# Reading an Interface: a Helical Minibinder on a Sigma-70 Region 4 Domain

The target is a sigma-70 region 4 domain-containing protein from an unclassified Sphingomonas. In sigma-70 factors, region 4 is best known for recognizing the promoter's -35 element. Structures and binding effects alike are judged in silico, from how a model rates the interface; nothing here is measured.

Target sequence: MCNKISDTEALERIAAALESMPDWPRAVFVRHRFDDADYSTIAAELRISVKLVERHFATAMLHLHRAVFEDDQP

Starting design, a 91-residue minibinder: MSLREELKEKAKRLAEENPGVSPLDAFIVFMYRDKAWVDRFMKMLGSPGEQLKYAKELLELMDKLAEKFPDVEEIKEILEEKVKELEEILA

Computed backbone of the complex, before any changes:
Amino acid sequence: MCNKISDTEALERIAAALESMPDWPRAVFVRHRFDDADYSTIAAELRISVKLVERHFATAMLHLHRAVFEDDQP
Amino acid sequence: MSLREELKEKAKRLAEENPGVSPLDAFIVFMYRDKAWVDRFMKMLGSPGEQLKYAKELLELMDKLAEKFPDVEEIKEILEEKVKELEEILA
Repeated sequence: MCNKISDTEALERIAAALESMPDWPRAVFVRHRFDDADYSTIAAELRISVKLVERHFATAMLHLHRAVFEDDQP
Repeated sequence: MSLREELKEKAKRLAEENPGVSPLDAFIVFMYRDKAWVDRFMKMLGSPGEQLKYAKELLELMDKLAEKFPDVEEIKEILEEKVKELEEILA
């Protein structure tokens, strides 16, 4: 499923997606996945609702998912 | 350390914790781990057609990773049910 690219290149695509996505999804993703903060902790830190944190995380996952599957065609 | 460098370092450490697994595969499992986000992810997608497309893509990925990472099996089960539900809606 590597679709013609190396594992190193695939990691670069994921990293690029993480860096290029909007700031709020990126901030939520980093806190949740790298720092293991739960949604309520993140919501308190950012002073937004838990539902909005969940939306930002889902948005981040969409950007990363597209990076994983970007070279596939319709 | 930049976020790009942090990501690569995390992938390296995850692979070290799981011998025989590439840094890429280890990071993919790490990125998609646990089921808590799946329902929200699906709800944030648009039409049932888009949801089905993403559910099938994710299920395919989980199938490939499940042999080495048994804890993705629960995510597969959720995705299998979502696919059935969406195919019925779109039939």

How does the starting design sit? Four of its helices share the modelled interface. On helix 1, L3 and L7 meet apolar target residues such as L18 and I14, while R4 and K8 pair with the target's acids E12 and E19. Helix 2 brings F27, F30, M31 and Y32 to the target's F34, F29, M61 and H65. Helix 3 places W37, F41 and M44 around the target's M61, L62 and A58, and helix 4 reaches the target's H65 and F69. This is the first template. Each mutant changes the current template, which is replaced only when computed binding goes up.

## Helices 1 and 2, beside the target's E12 and F29

Problem: What happens if a charged anchor becomes an aromatic ring? The mutant is R4F+E60K. On helix 1, R4 forms salt bridges with the target's E12 and E19 and rests against A15. On helix 4, E60 has no steady target contact.

Solution: Computed binding goes down, and the template stands. F4 now lies against the target's L11, E12 and A15, but both salt bridges are gone. Losing the positive charge beside two acids is a likely reason, though E60K changes at the same time.

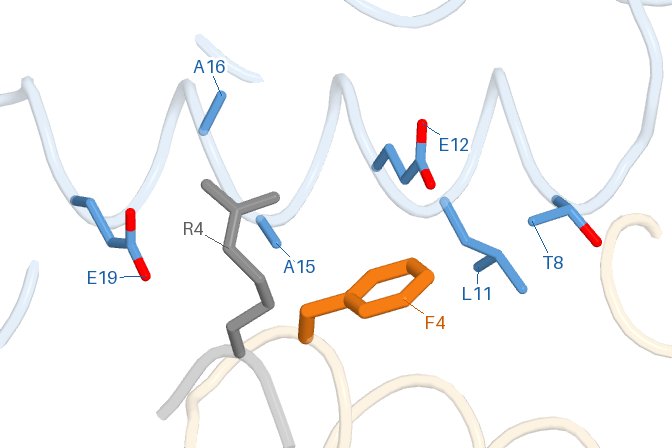
Close-up of R4F, with the old side chain gray, the new one orange, and target residues T8, L11, E12, A15, A16 and E19 blue. In every panel, a dashed line is a polar contact in that particular model; the discussion ignores those that don't recur across predictions.

Problem: Can a smaller side chain fill the place of a methionine? The mutant is M31V+E57H. M31, on helix 2, touches the target's F29, M61 and L64, and its backbone hydrogen-bonds to R33. E57, on helix 4, hydrogen-bonds to the target's H65 and lies against F69.

Solution: It appears not, at least in this pairing: computed binding goes down and the template is kept. V31 still meets the target's F29 and M61 but loses L64, while H57 keeps only H65. Valine's smaller size may leave the apolar contact thinner, but the two mutations cannot be separated.

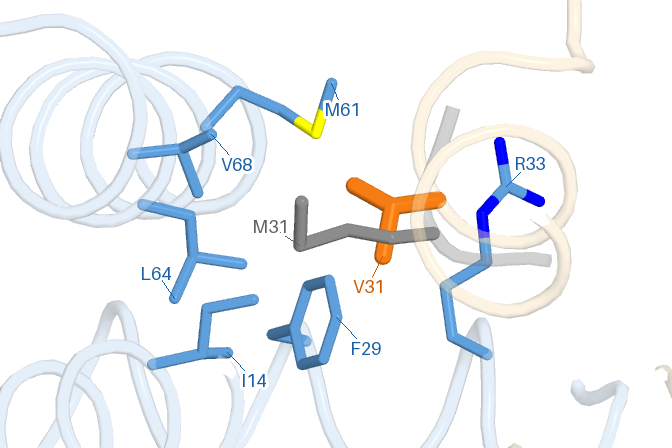
Close-up of M31V, with target residues I14, F29, R33, M61, L64 and V68.

## Helices 2 to 4, around the target's M61, A58 and H65

Problem: What if position 31 takes a branched isoleucine while helix 3 gains a ring? The mutant is M31I+M44Y. M31 has the contacts just described; M44 sits against the target's R55 and A58.

Solution: Computed binding barely moves, so the template remains. I31 holds on to the target's F29 but drops M61 and L64, whereas Y44 touches the same two residues as before. Any cost at 31 may be offset elsewhere, since W37 and F41 on the binder pick up new neighbors.

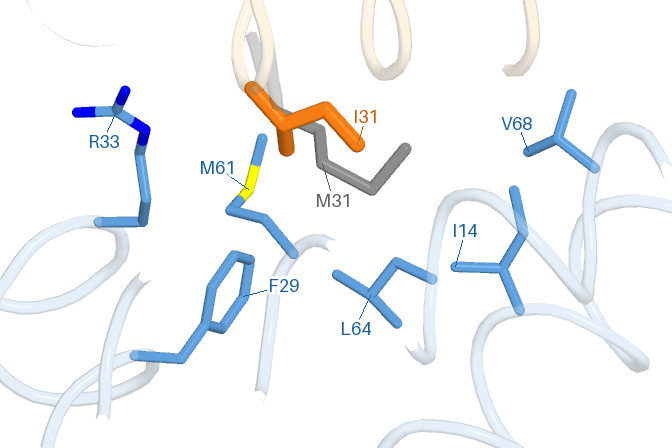
Close-up of M31I, with target residues I14, F29, R33, M61, L64 and V68.

Problem: Does helix 4 need a negative charge beside a histidine? The mutant is M44L+E57Q. M44 leans on the target's R55 and A58, and E57 hydrogen-bonds to H65 while touching F69.

Solution: Computed binding goes up, and this mutant becomes the template. Q57 keeps both of E57's contacts without the charge, and L44 adds the target's T59 to its neighbors. Leucine is apolar and fits beside A58, which may help, but neither mutation can claim the gain alone.

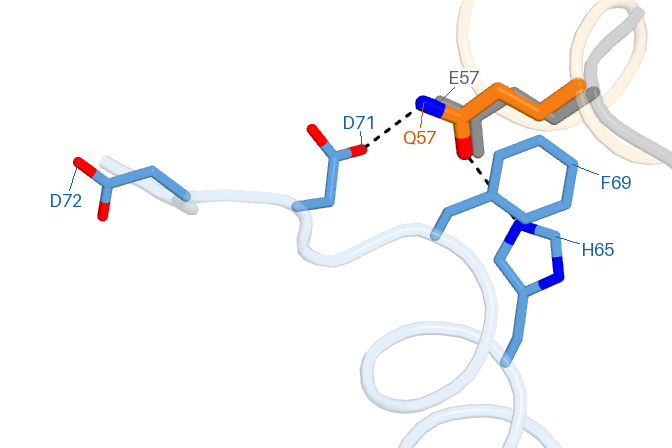
Close-up of E57Q, with target residues H65, F69, D71 and D72.

Problem: Is one aromatic ring as good as another at the start of helix 3? The mutant is W37F, a single mutation. W37 rests against the target's F57 and M61.

Solution: Here computed binding drops sharply, and the template holds. F37 still reaches F57 and M61, and even A58, so its own contacts do not explain the fall. Phenylalanine is smaller than tryptophan, and salt bridges in the neighboring loop, between the binder's R33 and D34 and the target's D36 and R33, disappear; either could matter.

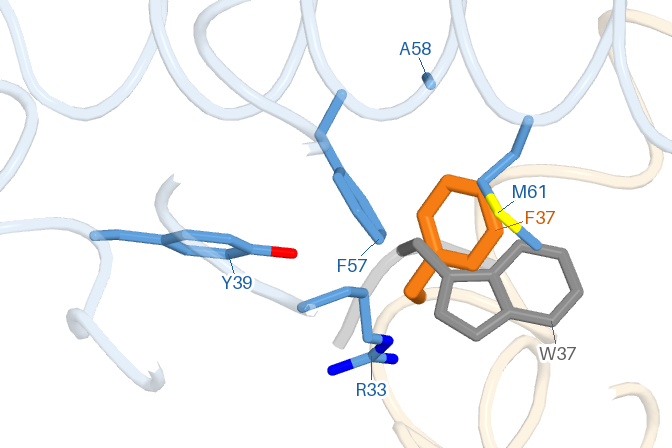
Close-up of W37F, with target residues R33, Y39, F57, A58 and M61.

Problem: How much is a single hydroxyl worth, and can helix 3 carry a charge here? The mutant is Y32F+L44K. Y32, on helix 2, lies on the target's M61 and hydrogen-bonds to H65. L44 touches the target's R55, A58 and T59.

Solution: Computed binding falls a long way, so the template is unchanged. F32 cannot make the hydrogen bond and only grazes M61, and K44 retains A58 alone. Losing a polar partner for H65 and placing a positive charge near R55 are both plausible costs.

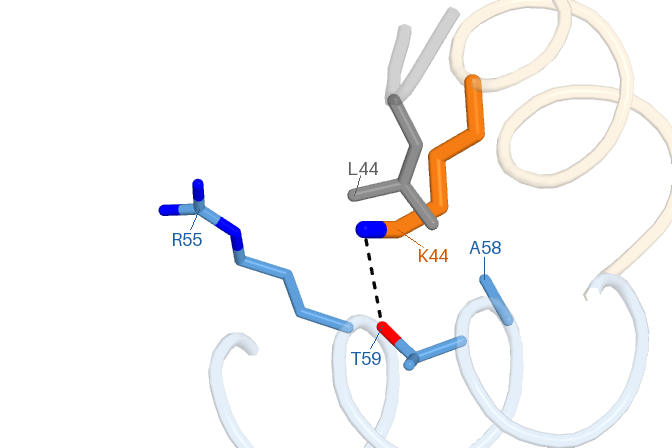
Close-up of L44K, with target residues R55, A58 and T59.

Problem: What if the loop arginine turns aromatic and L44 changes only its shape? The mutant is R33Y+L44I. The binder's R33 forms a salt bridge with the target's D36, although it also sits near the target's own R33. L44 has the three neighbors named above.

Solution: Computed binding goes down, and the template survives. Y33 makes only slight contact with the target's R33 and has no charge to offer D36; I44 keeps A58 but loses R55 and T59. The missing charge pair is one likely factor, the reduced contact at 44 another.

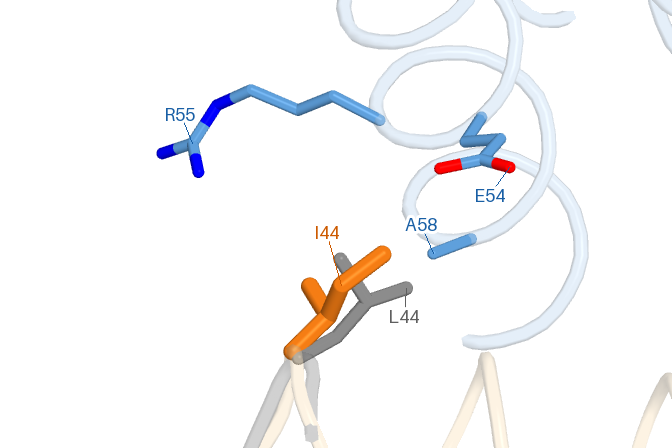
Close-up of L44I, the old binder laid onto the new pose, with target residues E54, R55 and A58.

## Helix 4 by H65 and R66, with helices 1 and 2

Problem: Could an acid replace a tyrosine on helix 4? The mutant is A36K+Y54E. A36, in the loop before helix 3, makes only slight contact with the target's Y39. Y54 touches the target's L62 and H65 and hydrogen-bonds to R66.

Solution: Computed binding goes up, and the template now carries K36 and E54. The longer K36 lies along Y39, while E54 hydrogen-bonds to H65. A negative charge suits a neighborhood containing the basic R66, a reasonable but unproven explanation, because the mutations arrive together.

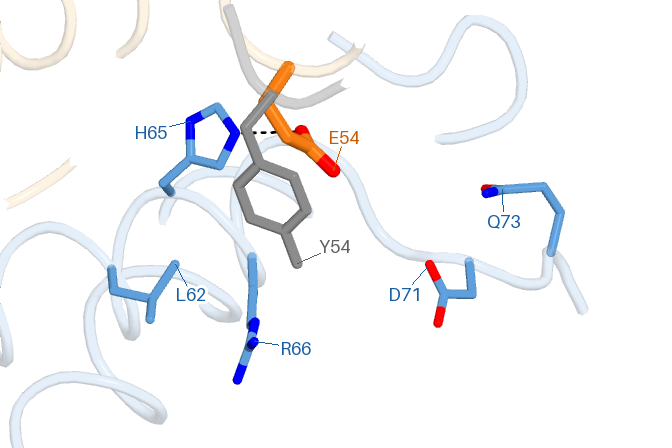
Close-up of Y54E, with target residues L62, H65, R66, D71 and Q73.

Problem: How does helix 2 respond to more polarity? The mutant is F27Y+Y32R. F27 rests among the target's L11, I14 and F34; Y32 contacts M61 and H65 and hydrogen-bonds to H65.

Solution: Computed binding goes down steeply, leaving the template as it was. Y27 keeps L11 and I14 but not F34, and R32 merely brushes M61, H65 and F69, with no hydrogen bond. A positive charge is probably a poor exchange for an aromatic ring beside M61, though F27Y may share the blame.

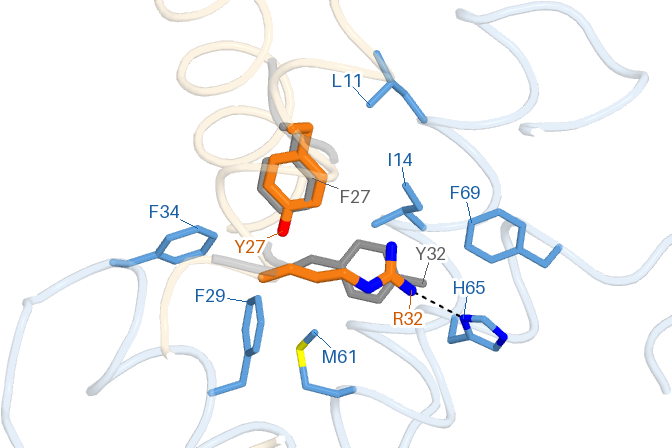
Close-up of F27Y and Y32R, with target residues L11, I14, F29, F34, M61, H65 and F69.

Problem: Would a ring that carries a hydroxyl serve at position 4? The mutant is R4Y+E54M. R4 has salt bridges to the target's E12 and E19 and also touches A15 and A16, while E54 hydrogen-bonds to H65.

Solution: Computed binding goes down; the template stays. Y4 meets L11 and E12 without a salt bridge, and M54 touches H65 without a hydrogen bond. Both positions trade polar pairing for bulk, which probably hurts beside charged and polar partners.

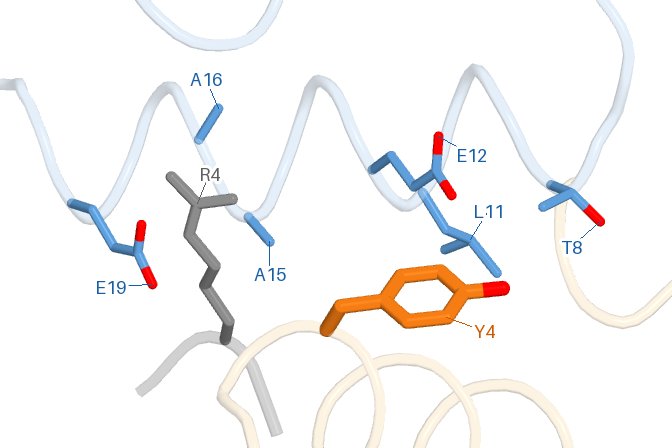
Close-up of R4Y, with target residues T8, L11, E12, A15, A16 and E19.

Problem: Does position 57 care which polar side chain it holds? The mutant is Q57H alone. Q57, on helix 4, lies against the target's F69.

Solution: Hardly at all: computed binding is level, and the template is retained. H57 makes the same contact with F69, which fits the flat result.

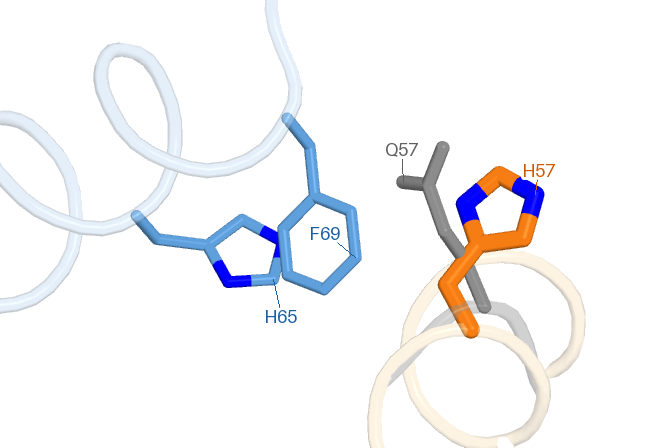
Close-up of Q57H, with target residues H65 and F69.

## Helix 1 by L11, helix 3 by E54, and beyond

Problem: What if one lysine becomes aromatic and one arginine reverses its charge? The mutant is K8F+R40D. K8, on helix 1, touches the target's L11 and pairs with E12. R40, on helix 3, leans on R55 and A58 but lies close to the like charges of K51 and R55.

Solution: Computed binding goes up, and F8 and D40 join the template. F8 spreads over the target's T8, L11 and E12; D40 loses its packing and now sits near E54, another like charge. An aromatic ring beside L11 is the more natural source of the gain, but the pair does not prove it.

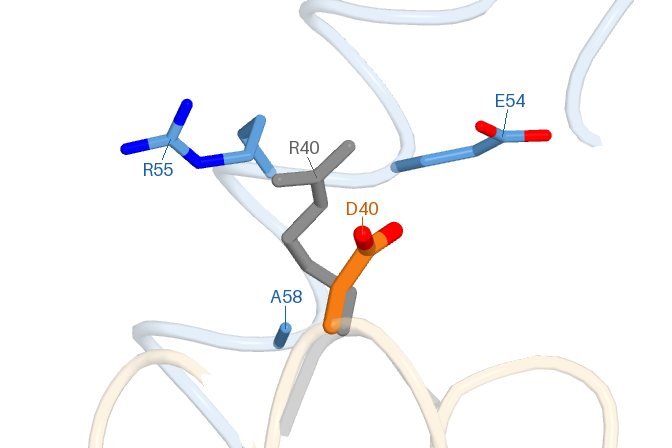
Close-up of R40D, with target residues E54, R55 and A58.

Problem: Can helix 4 take a proline? The mutant is F27Y+L58P. F27 touches the target's L11 and F34, and L58 touches F69.

Solution: Computed binding falls heavily, and the template is not replaced. Both new residues keep their old contacts and add one each: I14 for Y27, H65 for P58. The contacts therefore don't explain the loss; proline commonly disrupts helices, so strain in helix 4 is a fair suspicion.

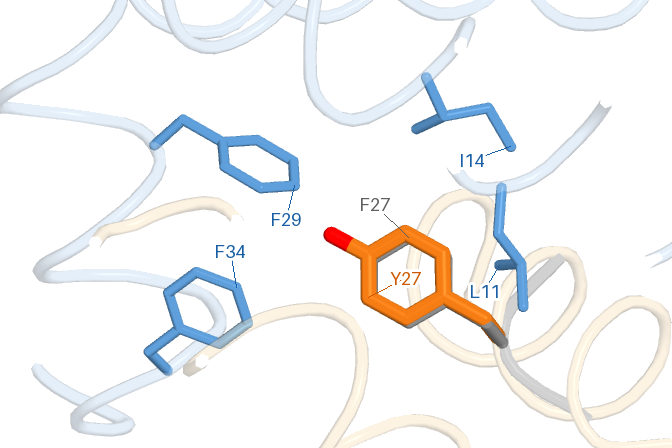
Close-up of F27Y, with target residues L11, I14, F29 and F34.

Problem: Can a residue away from the target matter? The mutant is V72A, on helix 5, where V72 has no steady target contact.

Solution: Computed binding goes up, and A72 enters the template. A72 touches nothing on the target either; the one change is that the binder's F27 now also meets I14. The contacts offer little explanation, and an effect within the binder itself is only a possibility.

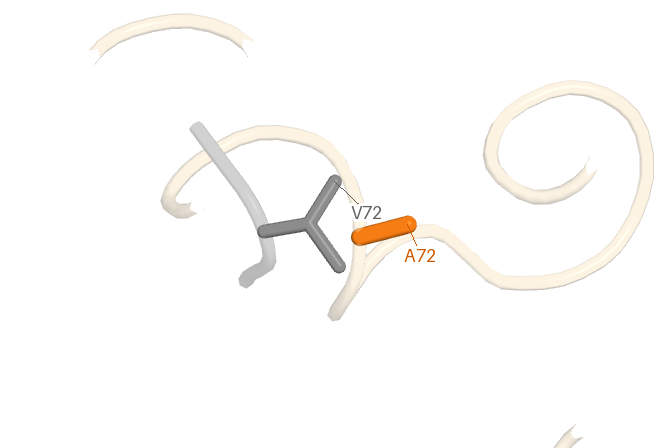
Close-up of V72A, with no target residue close enough to be drawn.

Problem: What if the charge at position 40 flips back? The mutant is D40R+Q57N. D40 sits near the target's E54, a like charge, and Q57 touches F69.

Solution: Computed binding holds steady, and the template does too. R40 again rests on R55 and A58, and N57 keeps F69. Renewed packing near like-charged R55 may simply balance out, so this site looks tolerant.

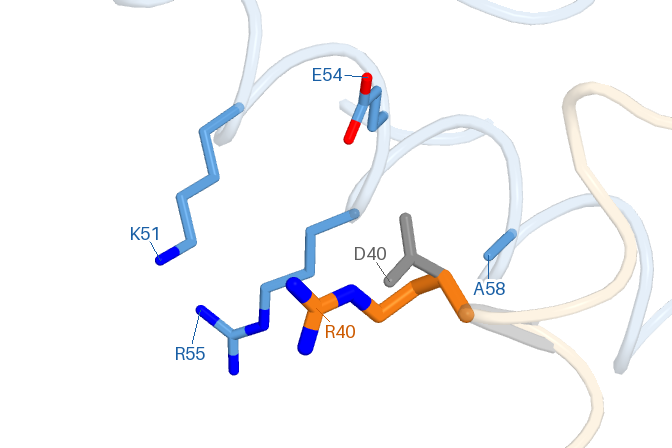
Close-up of D40R, with target residues K51, E54, R55 and A58.

## Y32 and its surroundings on helices 1 to 3

Problem: Is the hydrogen bond to H65 enough without the ring? The mutant is R4Y+Y32N. R4 forms a salt bridge with the target's E12 and touches A15; Y32 lies on M61 and hydrogen-bonds to H65.

Solution: Computed binding plunges, and the template stands. N32 keeps the hydrogen bond but loses M61, while Y4 touches L11, E12 and A15 with no salt bridge. The lost apolar surface at 32 and the lost charge at 4 both plausibly contribute.

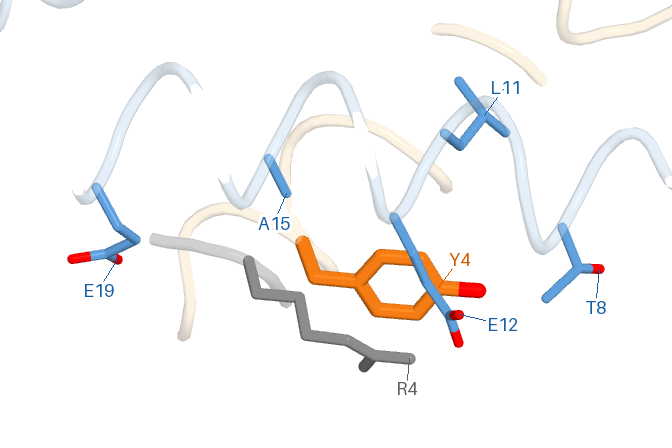
Close-up of R4Y, with target residues T8, L11, E12, A15 and E19.

Problem: And is an apolar side chain enough without the hydrogen bond? The mutant is F8M+Y32I. F8 touches the target's L11 and E12, and Y32 has the two interactions just described.

Solution: Again computed binding drops sharply, with no change of template. M8 retains both of F8's contacts, but I32 only skims R33 and M61 and cannot hydrogen-bond to H65. Position 32 is the likelier weak point, though F8M is not cleared.

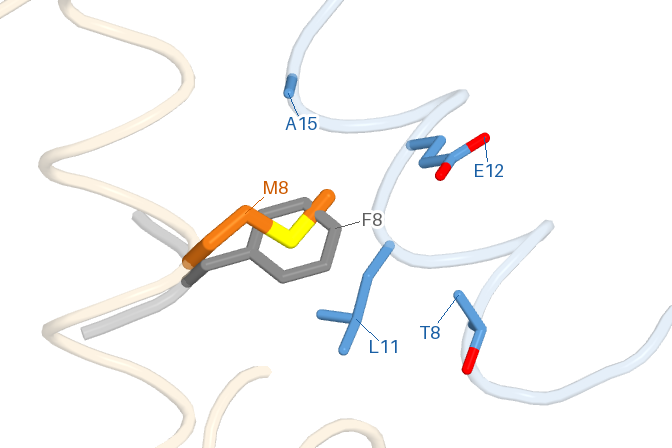
Close-up of F8M, with target residues T8, L11, E12 and A15.

Problem: Can the far part of helix 3 accept a charge? The mutant is F8M+L45R. F8 has the same two neighbors, and L45 lightly touches the target's L62 and R66.

Solution: Computed binding goes far down, and the template is kept. M8 again matches F8's contacts; R45 lies on L62 but brings a positive charge close to R66. That repulsion is a plausible cause.

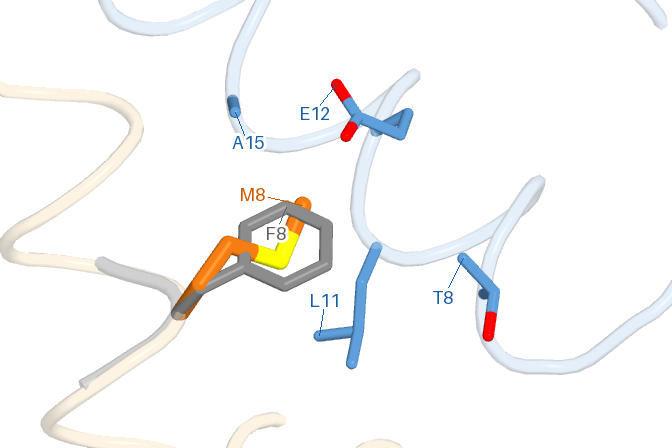
Close-up of F8M, with target residues T8, L11, E12 and A15.

Problem: What does a charge do in the middle of helix 2? The mutant is M31R+L44M. M31 touches the target's F29, M61 and L64, with a backbone hydrogen bond to R33; L44 touches A58 and T59.

Solution: Computed binding goes down by a wide margin, and the template remains. R31 keeps M61 and L64 but loses F29 and the backbone hydrogen bond, while M44 keeps its contacts and adds L62. Placing a charge among apolar residues is the probable cost.

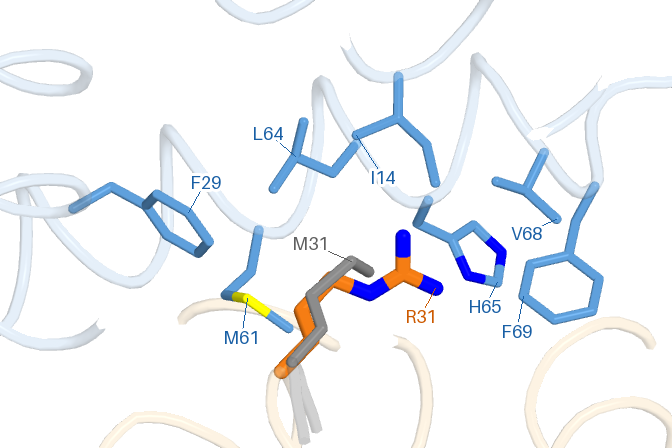
Close-up of M31R, with target residues I14, F29, M61, L64, H65, V68 and F69.

## The design that remains

The overall best is the template that took in V72A. Relative to the start it carries K8F, A36K, R40D, M44L, Y54E, E57Q and V72A, and its computed binding is far higher.

Final design: MSLREELFEKAKRLAEENPGVSPLDAFIVFMYRDKKWVDDFMKLLGSPGEQLKEAKQLLELMDKLAEKFPDAEEIKEILEEKVKELEEILA

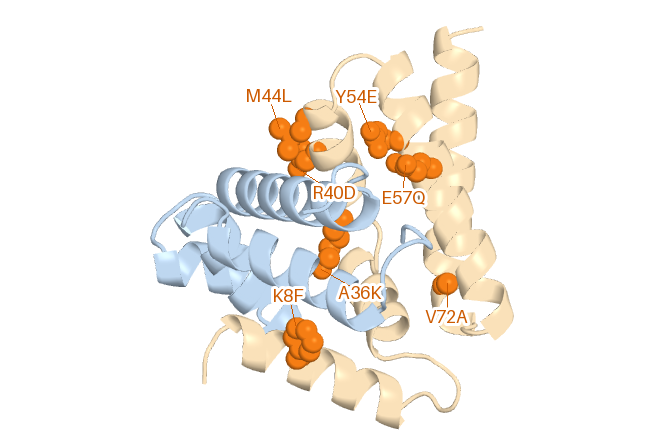
The whole final complex, target pale blue and binder pale orange, with the side chains that differ from the start as orange spheres.

## What this target wants from a binder

The predictions favor a largely apolar and aromatic center with well-placed polar partners. Y32 looks most demanding: F, R, N and I all come with large losses, each beside another mutation. The ring against the target's M61 and the hydrogen bond to H65 seem to be needed together. W37 is the clearest case, since W37F alone costs a great deal.

At 31, a long apolar side chain is favored; isoleucine is tolerated in one pairing, while valine and arginine accompany losses. At 44, leucine is the safest choice beside A58, and lysine is best avoided. F27 is best left as it is, though F27Y is never tested alone.

Toward the edges, charge matters more. An arginine at 4 suits the target's E12 and E19, and both aromatic replacements accompany losses. At 54, glutamate suits H65 and R66. Position 57 accepts several polar side chains, and position 40 accepts either charge. An aromatic ring at 8 is promising beside L11, but unproven alone.

Avoid new positive charge near R66, and be wary of proline within helix 4. Finally, V72A is a reminder that a mutation far from the target can shift the prediction for reasons the contacts do not show.